# Fitting a minibinder to an E3 ligase-like protein

The binder covers a largely helical surface of its target, where a small hydrophobic patch lies between acidic side chains and a loop. The target is a G2/M phase-specific E3 ubiquitin-protein ligase-like protein from Malacalcyonacea, possibly just one domain of it. All structures and outcomes here are computed predictions, untested by experiment.

Target sequence: MEVDRIFTPDFSEDGCRRREREELVIMHWRDYLQECEANCFANVSEPLVSLPMIMIFATGLEEEPPLGFHDKPTICIWEDVRPKSNTCAHILYLPLHNDKDDLSYEEFQEMMNDEILNSPTFGGP

Starting binder, 64 residues: SLSLEERRARLRAFVEALKAAFGSDPEGQKEIQRLIKEYLKAQREGRPEEYDELLRRLEERRRQ

Co-folded model of the target and the binder:
């Protein structure tokens, strides 16, 4: 999956609790990419989020440029954010859930879909 | 454990089998989406053999 290869997570130090929680978020990110691809291939999702849409949301481009990105896109995992991006810097921000329970895949998926589909590029009229 | 490419290939094969089994009607598409979710959940929970069994059952039903 090309999108997974394009982004480099900005992880905290190995062996700390924050790093473990960040790894869970990246597992959710990877699962999200797989589900979006599978639903698109099966043509069955509403709302339908495709890998090019995720790329546009995160980088402003629907695919990697022919010569690659000058600065490799990164994923920053921060507390108290919803999914968002700085498309000029190619930074995708993902939520680090800080309540008593781990962030579920379903919660992660709902946030991703909401932010992507309501973004200026893909939102309503 | 399977590589990312192998997991992706198996997921693609699973989706192909679902599309063949349920058709393109709205109820069939809703069921396909549900099963994709269940498949990915089983994979996350370390039960990869569970989705292999589902694939075999779908193939057997089609041949009957």

The target's A38, F41 and A42 form the patch, with D31, E35 and E37 nearby and V44 in the loop. The binder lays two helices across this surface. Each trial edits the template, meaning the best design so far, and is compared with it.

## Trial 1: Q to W at position 29, I to V at position 32

What comes of enlarging one side chain and shrinking another in helix 2?

Result: Predicted binding is about the same, so the template stays. W29 lies against the target's V44 and S45 but gives up glutamine's hydrogen bond to the target's N43 backbone. The shorter V32 only grazes the target's A42 and V44. Gains and losses may cancel.

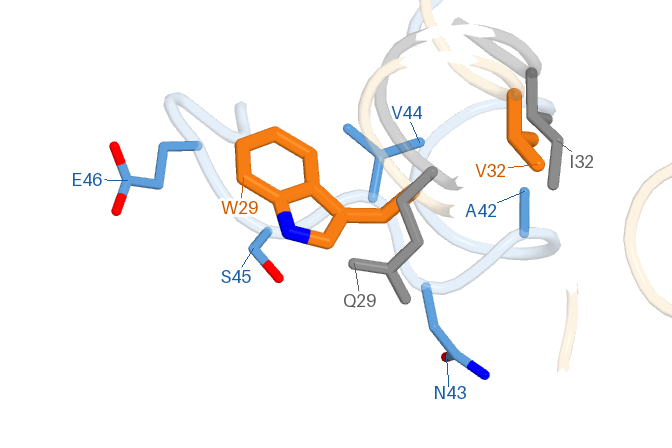
Q to W at 29 and I to V at 32 near the target's V44, with old side chains gray, new ones orange and target residues blue. Here and below, any dashes link polar atoms that lie close in one sampled model; the discussion ignores those that don't recur across predictions.

## Trial 2: L to E at position 4, V to A at position 15

How does helix 1 fare with a new charge and a smaller side chain?

Result: The predicted effect is positive, and both edits enter the template. A15 touches the target's A38 as well as F41 and A42, which valine already reached. L4 had only brushed the target, and E4 makes no lasting contact. Alanine may let the helix sit closer, though neither edit is tested alone.

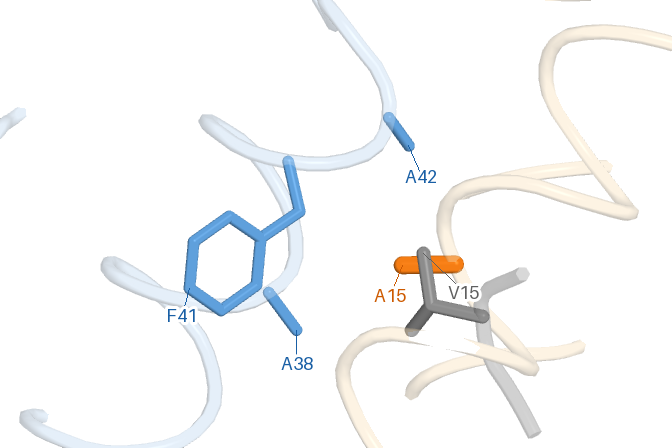
V to A at 15 beside the target's A38, F41 and A42.

## Trial 3: A to Y at position 15, L to I at position 40

What do a ring in helix 1 and a differently branched side chain in helix 2 bring?

Result: Predicted binding is far weaker, and the template is unchanged. The variant cannot be placed reliably, so its contacts are unknown. A15 had fitted against the target's hydrophobic patch, and L40 against its Q34 and E35. Tyrosine may be too bulky, but isoleucine could also contribute.

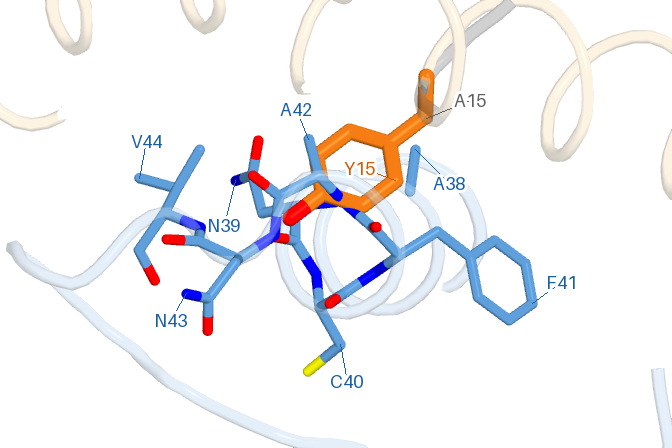
A to Y at 15 near the target's A38, F41 and A42, overlaid on the earlier pose.

## Trial 4: A to M at position 15

How does a long, flexible side chain do at this helix 1 site?

Result: This variant is expected to be a much weaker binder and is dropped. M15 keeps the target's A38 and F41 but loses A42, and the binder's Q29 and Q33 lose hydrogen bonds to the loop. This single edit suggests that position 15 has little room, consistent with the alanine and tyrosine variants.

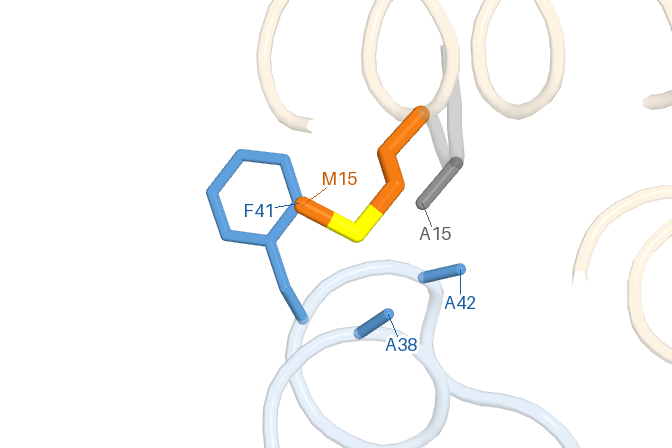
A to M at 15 beside the target's A38, F41 and A42.

## Trial 5: Q to R at position 43

What does a positive charge do late in helix 2?

Result: Predicted binding is stronger, and R43 joins the template. Glutamine hardly reached the target's Q34, whereas arginine hydrogen-bonds to it and forms a salt bridge with the target's D31. Its long, charged side chain probably suits this acidic edge. The binder's E4 and R8 also gain contact with Q34, while its A15 now touches only the target's A38.

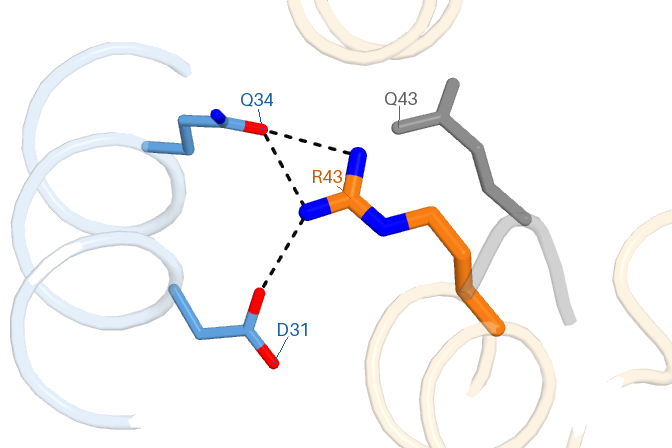
Q to R at 43 with the target's D31 and Q34.

## Trial 6: R to L at position 12, A to L at position 17

How do two more leucines affect helix 1?

Result: The pair is computed to be favorable and is carried forward. R12 rested only on the target's F41, while L12 covers E37, A38 and F41, plausibly burying more of the patch. Position 17 has no stable target contact before or after. Leucine there might steady the binder itself, and the two effects cannot be separated.

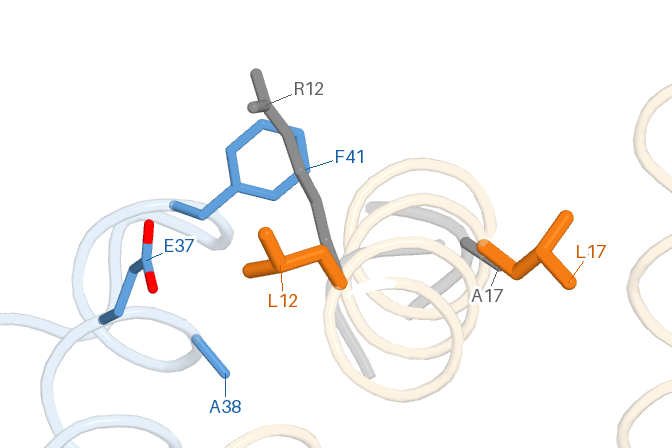
R to L at 12 and A to L at 17, with the target's E37, A38 and F41.

## Trial 7: L to F at position 11, E to Q at position 16

What follows when helix 1 gains a ring and sheds a charge?

Result: The variant is inferior by the score and is set aside. F11 meets the target's Q34 and A38 as leucine did, and Q16 meets its F41 as glutamate did. The binder's E4 loses its hydrogen bond to Q34, but otherwise the contacts explain little.

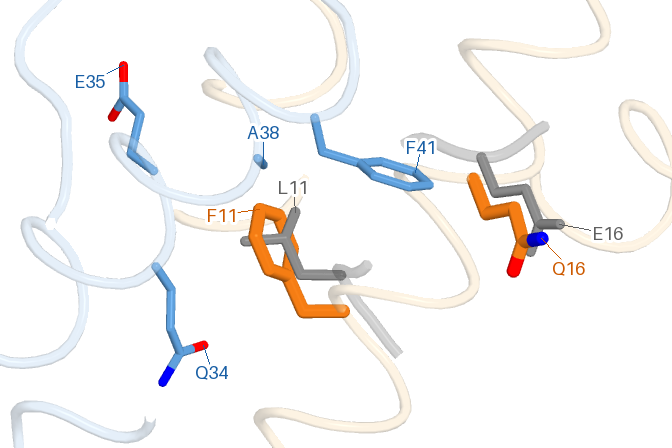
L to F at 11 and E to Q at 16 near the target's Q34, A38 and F41.

## Trial 8: Q to K at position 33

Does a charge matter midway along helix 2?

Result: The predicted effect is neutral, so Q33 stays. Both side chains lean on the target's V44, and lysine gains no salt bridge. The contact may depend more on the carbon stem than on the tip.

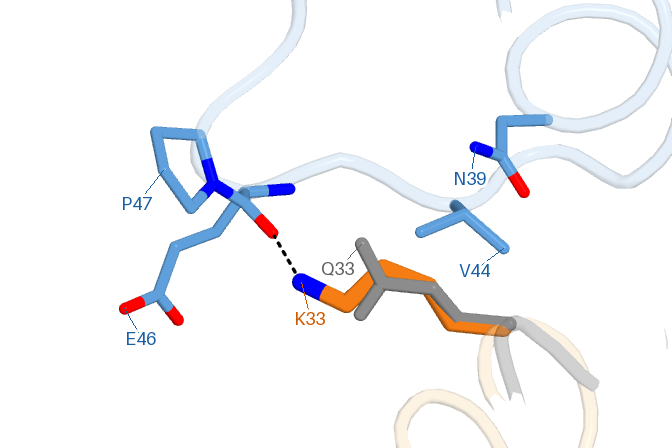
Q to K at 33 near the target's V44 and E46.

## Trial 9: L to R at position 12, I to N at position 36

What happens with a more polar residue in each helix?

Result: Predicted binding is much weaker, and neither edit is kept. R12 retains the target's F41 but loses E37 and A38. N36 touches the target's A38, as isoleucine did, and adds a hydrogen bond to its N39. That bond apparently cannot repay the hydrophobic cover lost across the two sites.

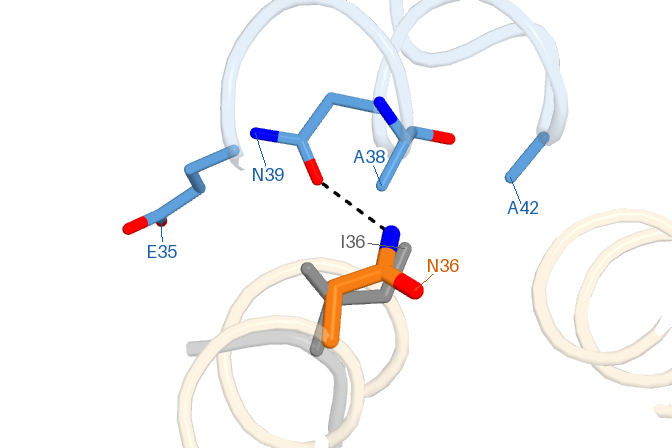
I to N at 36 near the target's A38 and N39.

## Trial 10: L to E at position 11, L to Y at position 12

How does helix 1 respond to an acid and a ring side by side?

Result: The predicted effect is strongly negative, leaving the template in place. E11 trades the target's Q34 and A38 for F41 and comes close to its E37, a like charge. Y12 keeps only F41 of leucine's partners. Repulsion and the uncovering of A38 could both contribute.

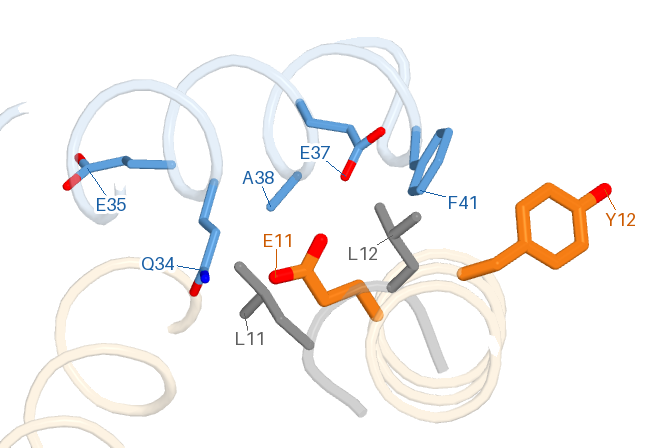
L to E at 11 and L to Y at 12 near the target's E37, A38 and F41.

## Trial 11: Q to I at position 33, I to E at position 36

What if a polar site and a hydrophobic site in helix 2 exchange character?

Result: A far weaker binder is expected, so the edits are discarded. No dependable bound arrangement emerges. Q33 had touched the target's V44, and I36 its A38. Burying glutamate near the target's E35 could be costly, though I33 may share the blame.

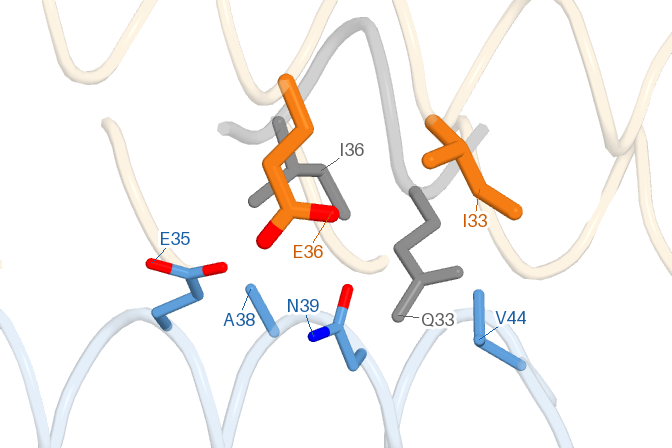
Q to I at 33 and I to E at 36, overlaid on the earlier pose near the target's E35, A38 and V44.

## Trial 12: E to D at position 4, I to D at position 36

What does an aspartate in each helix do?

Result: The pair is computed to be highly unfavorable and is dropped. The binder's placement is again uncertain. E4 had touched the target's R30 and hydrogen-bonded to its Q34, which a shorter acid might not reach. Every polar replacement for I36 has accompanied a large predicted loss, suggesting that the target's A38 needs a hydrophobic partner, although each came with another edit.

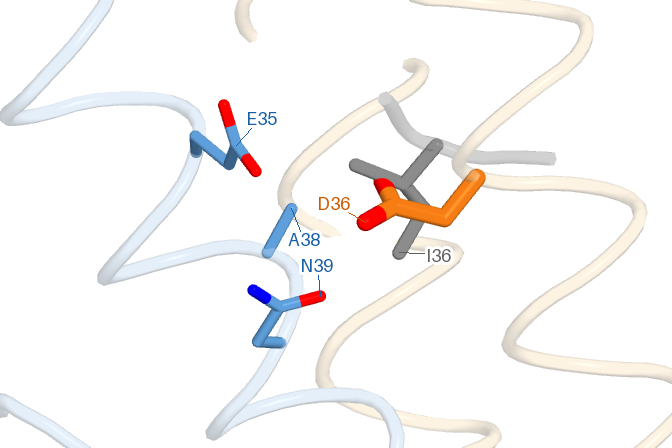
I to D at 36, overlaid on the earlier pose near the target's E35, A38 and N39.

## Trial 13: R to N at position 43, R to V at position 44

How does helix 2 fare with shorter, neutral residues here?

Result: By the score this design is far inferior, and both arginines stay. Asparagine loses R43's bonds to the target's D31 and Q34. Valine merely skims D31, where R44 had formed salt bridges with the target's D31 and E106 and rested against its Y105. Losing this charge pairing is the likely cause.

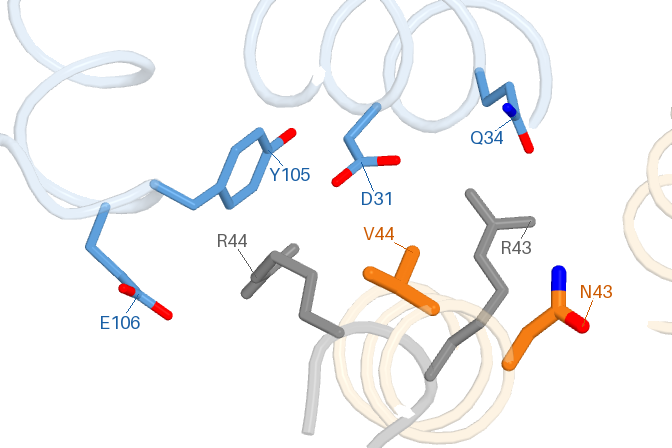
R to N at 43 and R to V at 44, with the target's D31, Q34, Y105 and E106.

## Trial 14: K to R at position 19, I to V at position 32

What is the effect of a conservative swap in each helix?

Result: Predicted binding is weaker, so the template holds. R19 still touches the target's A42 but lacks lysine's hydrogen bond to its F41 backbone. V32, like isoleucine, meets the target's V44. The missing bond may matter, but neither edit is isolated.

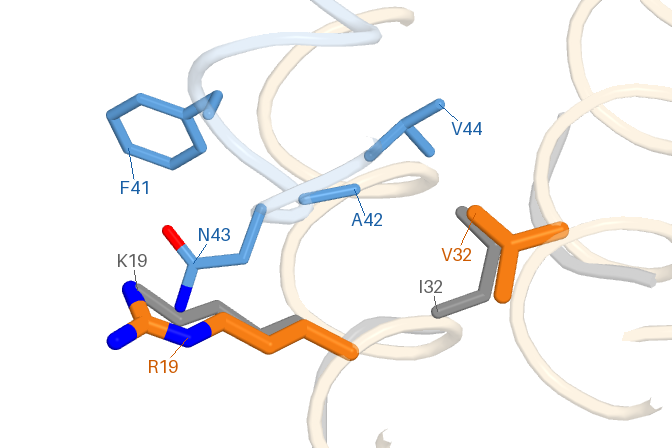
K to R at 19 and I to V at 32 near the target's F41, A42 and V44.

## Trial 15: Q to R at position 29

How does arginine do early in helix 2?

Result: Predicted binding hardly changes, and Q29 remains. Glutamine's hydrogen bonds to the target's N43 backbone and S45 give way to arginine lying along its N43 and V44. As with tryptophan, surface contact seems able to replace hydrogen bonding here.

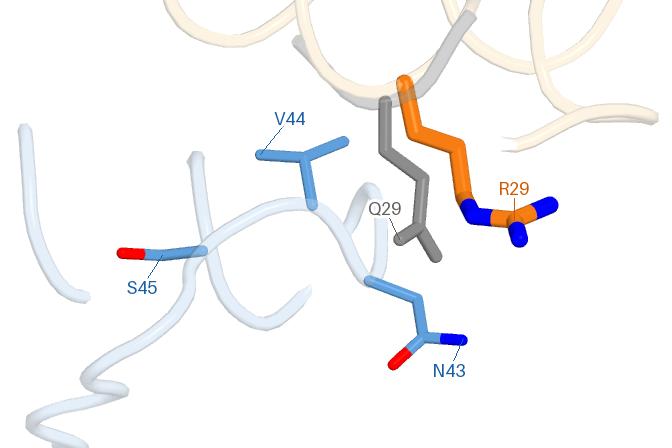
Q to R at 29 with the target's N43, V44 and S45.

## Trial 16: E to Q at position 4, R to L at position 8

What happens when the start of helix 1 loses two charges?

Result: The variant is about level by the score and is not adopted. Q4 keeps glutamate's contacts with the target's R30 and Q34 and adds a backbone hydrogen bond to Q34. L8 gives up salt bridges to the target's E2 and E37 but lies against its Q34 and E37. These exchanges may balance.

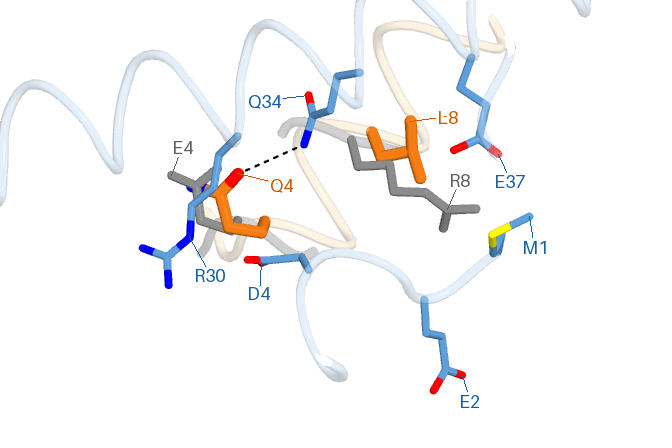
E to Q at 4 and R to L at 8 near the target's E2, R30, Q34 and E37.

## Trial 17: Q to R at position 33, R to K at position 43

What do an added arginine and an arginine-to-lysine swap do in helix 2?

Result: The predicted effect is sharply negative, and neither edit is retained. R33 keeps the target's V44 and adds a hydrogen bond to its E46 backbone. K43, however, holds neither of arginine's bonds to the target's D31 and Q34. This suggests that charge alone is insufficient at 43, though R33 could contribute to the loss.

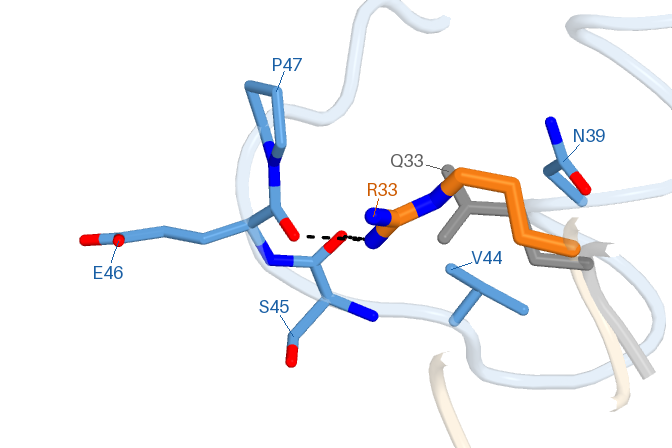
Q to R at 33 near the target's V44 and E46.

## What this target wants from a binder

The best design is the template from trial 6, carrying E4, L12, A15, L17 and R43. Its predicted binding is far stronger than the starting binder's, and its interface is modelled with confidence.

Final binder: SLSEEERRARLLAFAELLKAAFGSDPEGQKEIQRLIKEYLKARREGRPEEYDELLRRLEERRRQ

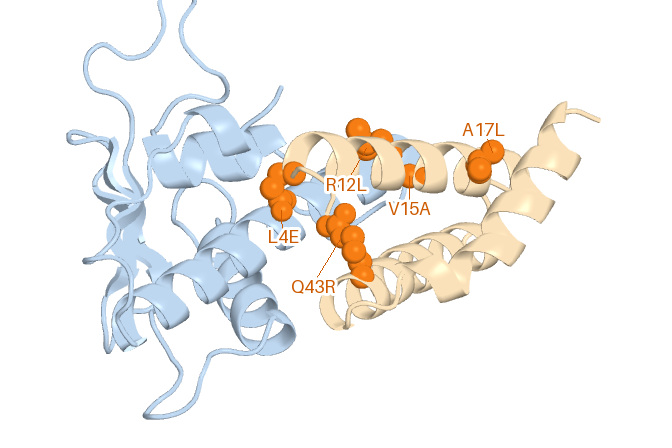
The final complex, with the target pale blue, the binder pale orange and side chains changed from the start as orange spheres.

The predictions favor a closely fitted hydrophobic center: binder L11, L12 and I36 around the target's A38, with L12 also covering F41 and a small alanine at 15. At the acidic edge they favor arginines at binder positions 43 and 44, both paired with the target's D31. They also lean toward keeping binder K19, which bonds to the target's F41 backbone. Binder positions 4, 8, 29 and 33 appear more tolerant.

They disfavor bulk at binder position 15, polar or acidic residues at 11 and 36, and shorter side chains at 43 and 44. The evidence is most direct for A15 and R43, where single edits were tested, while the other preferences are inferred from paired edits.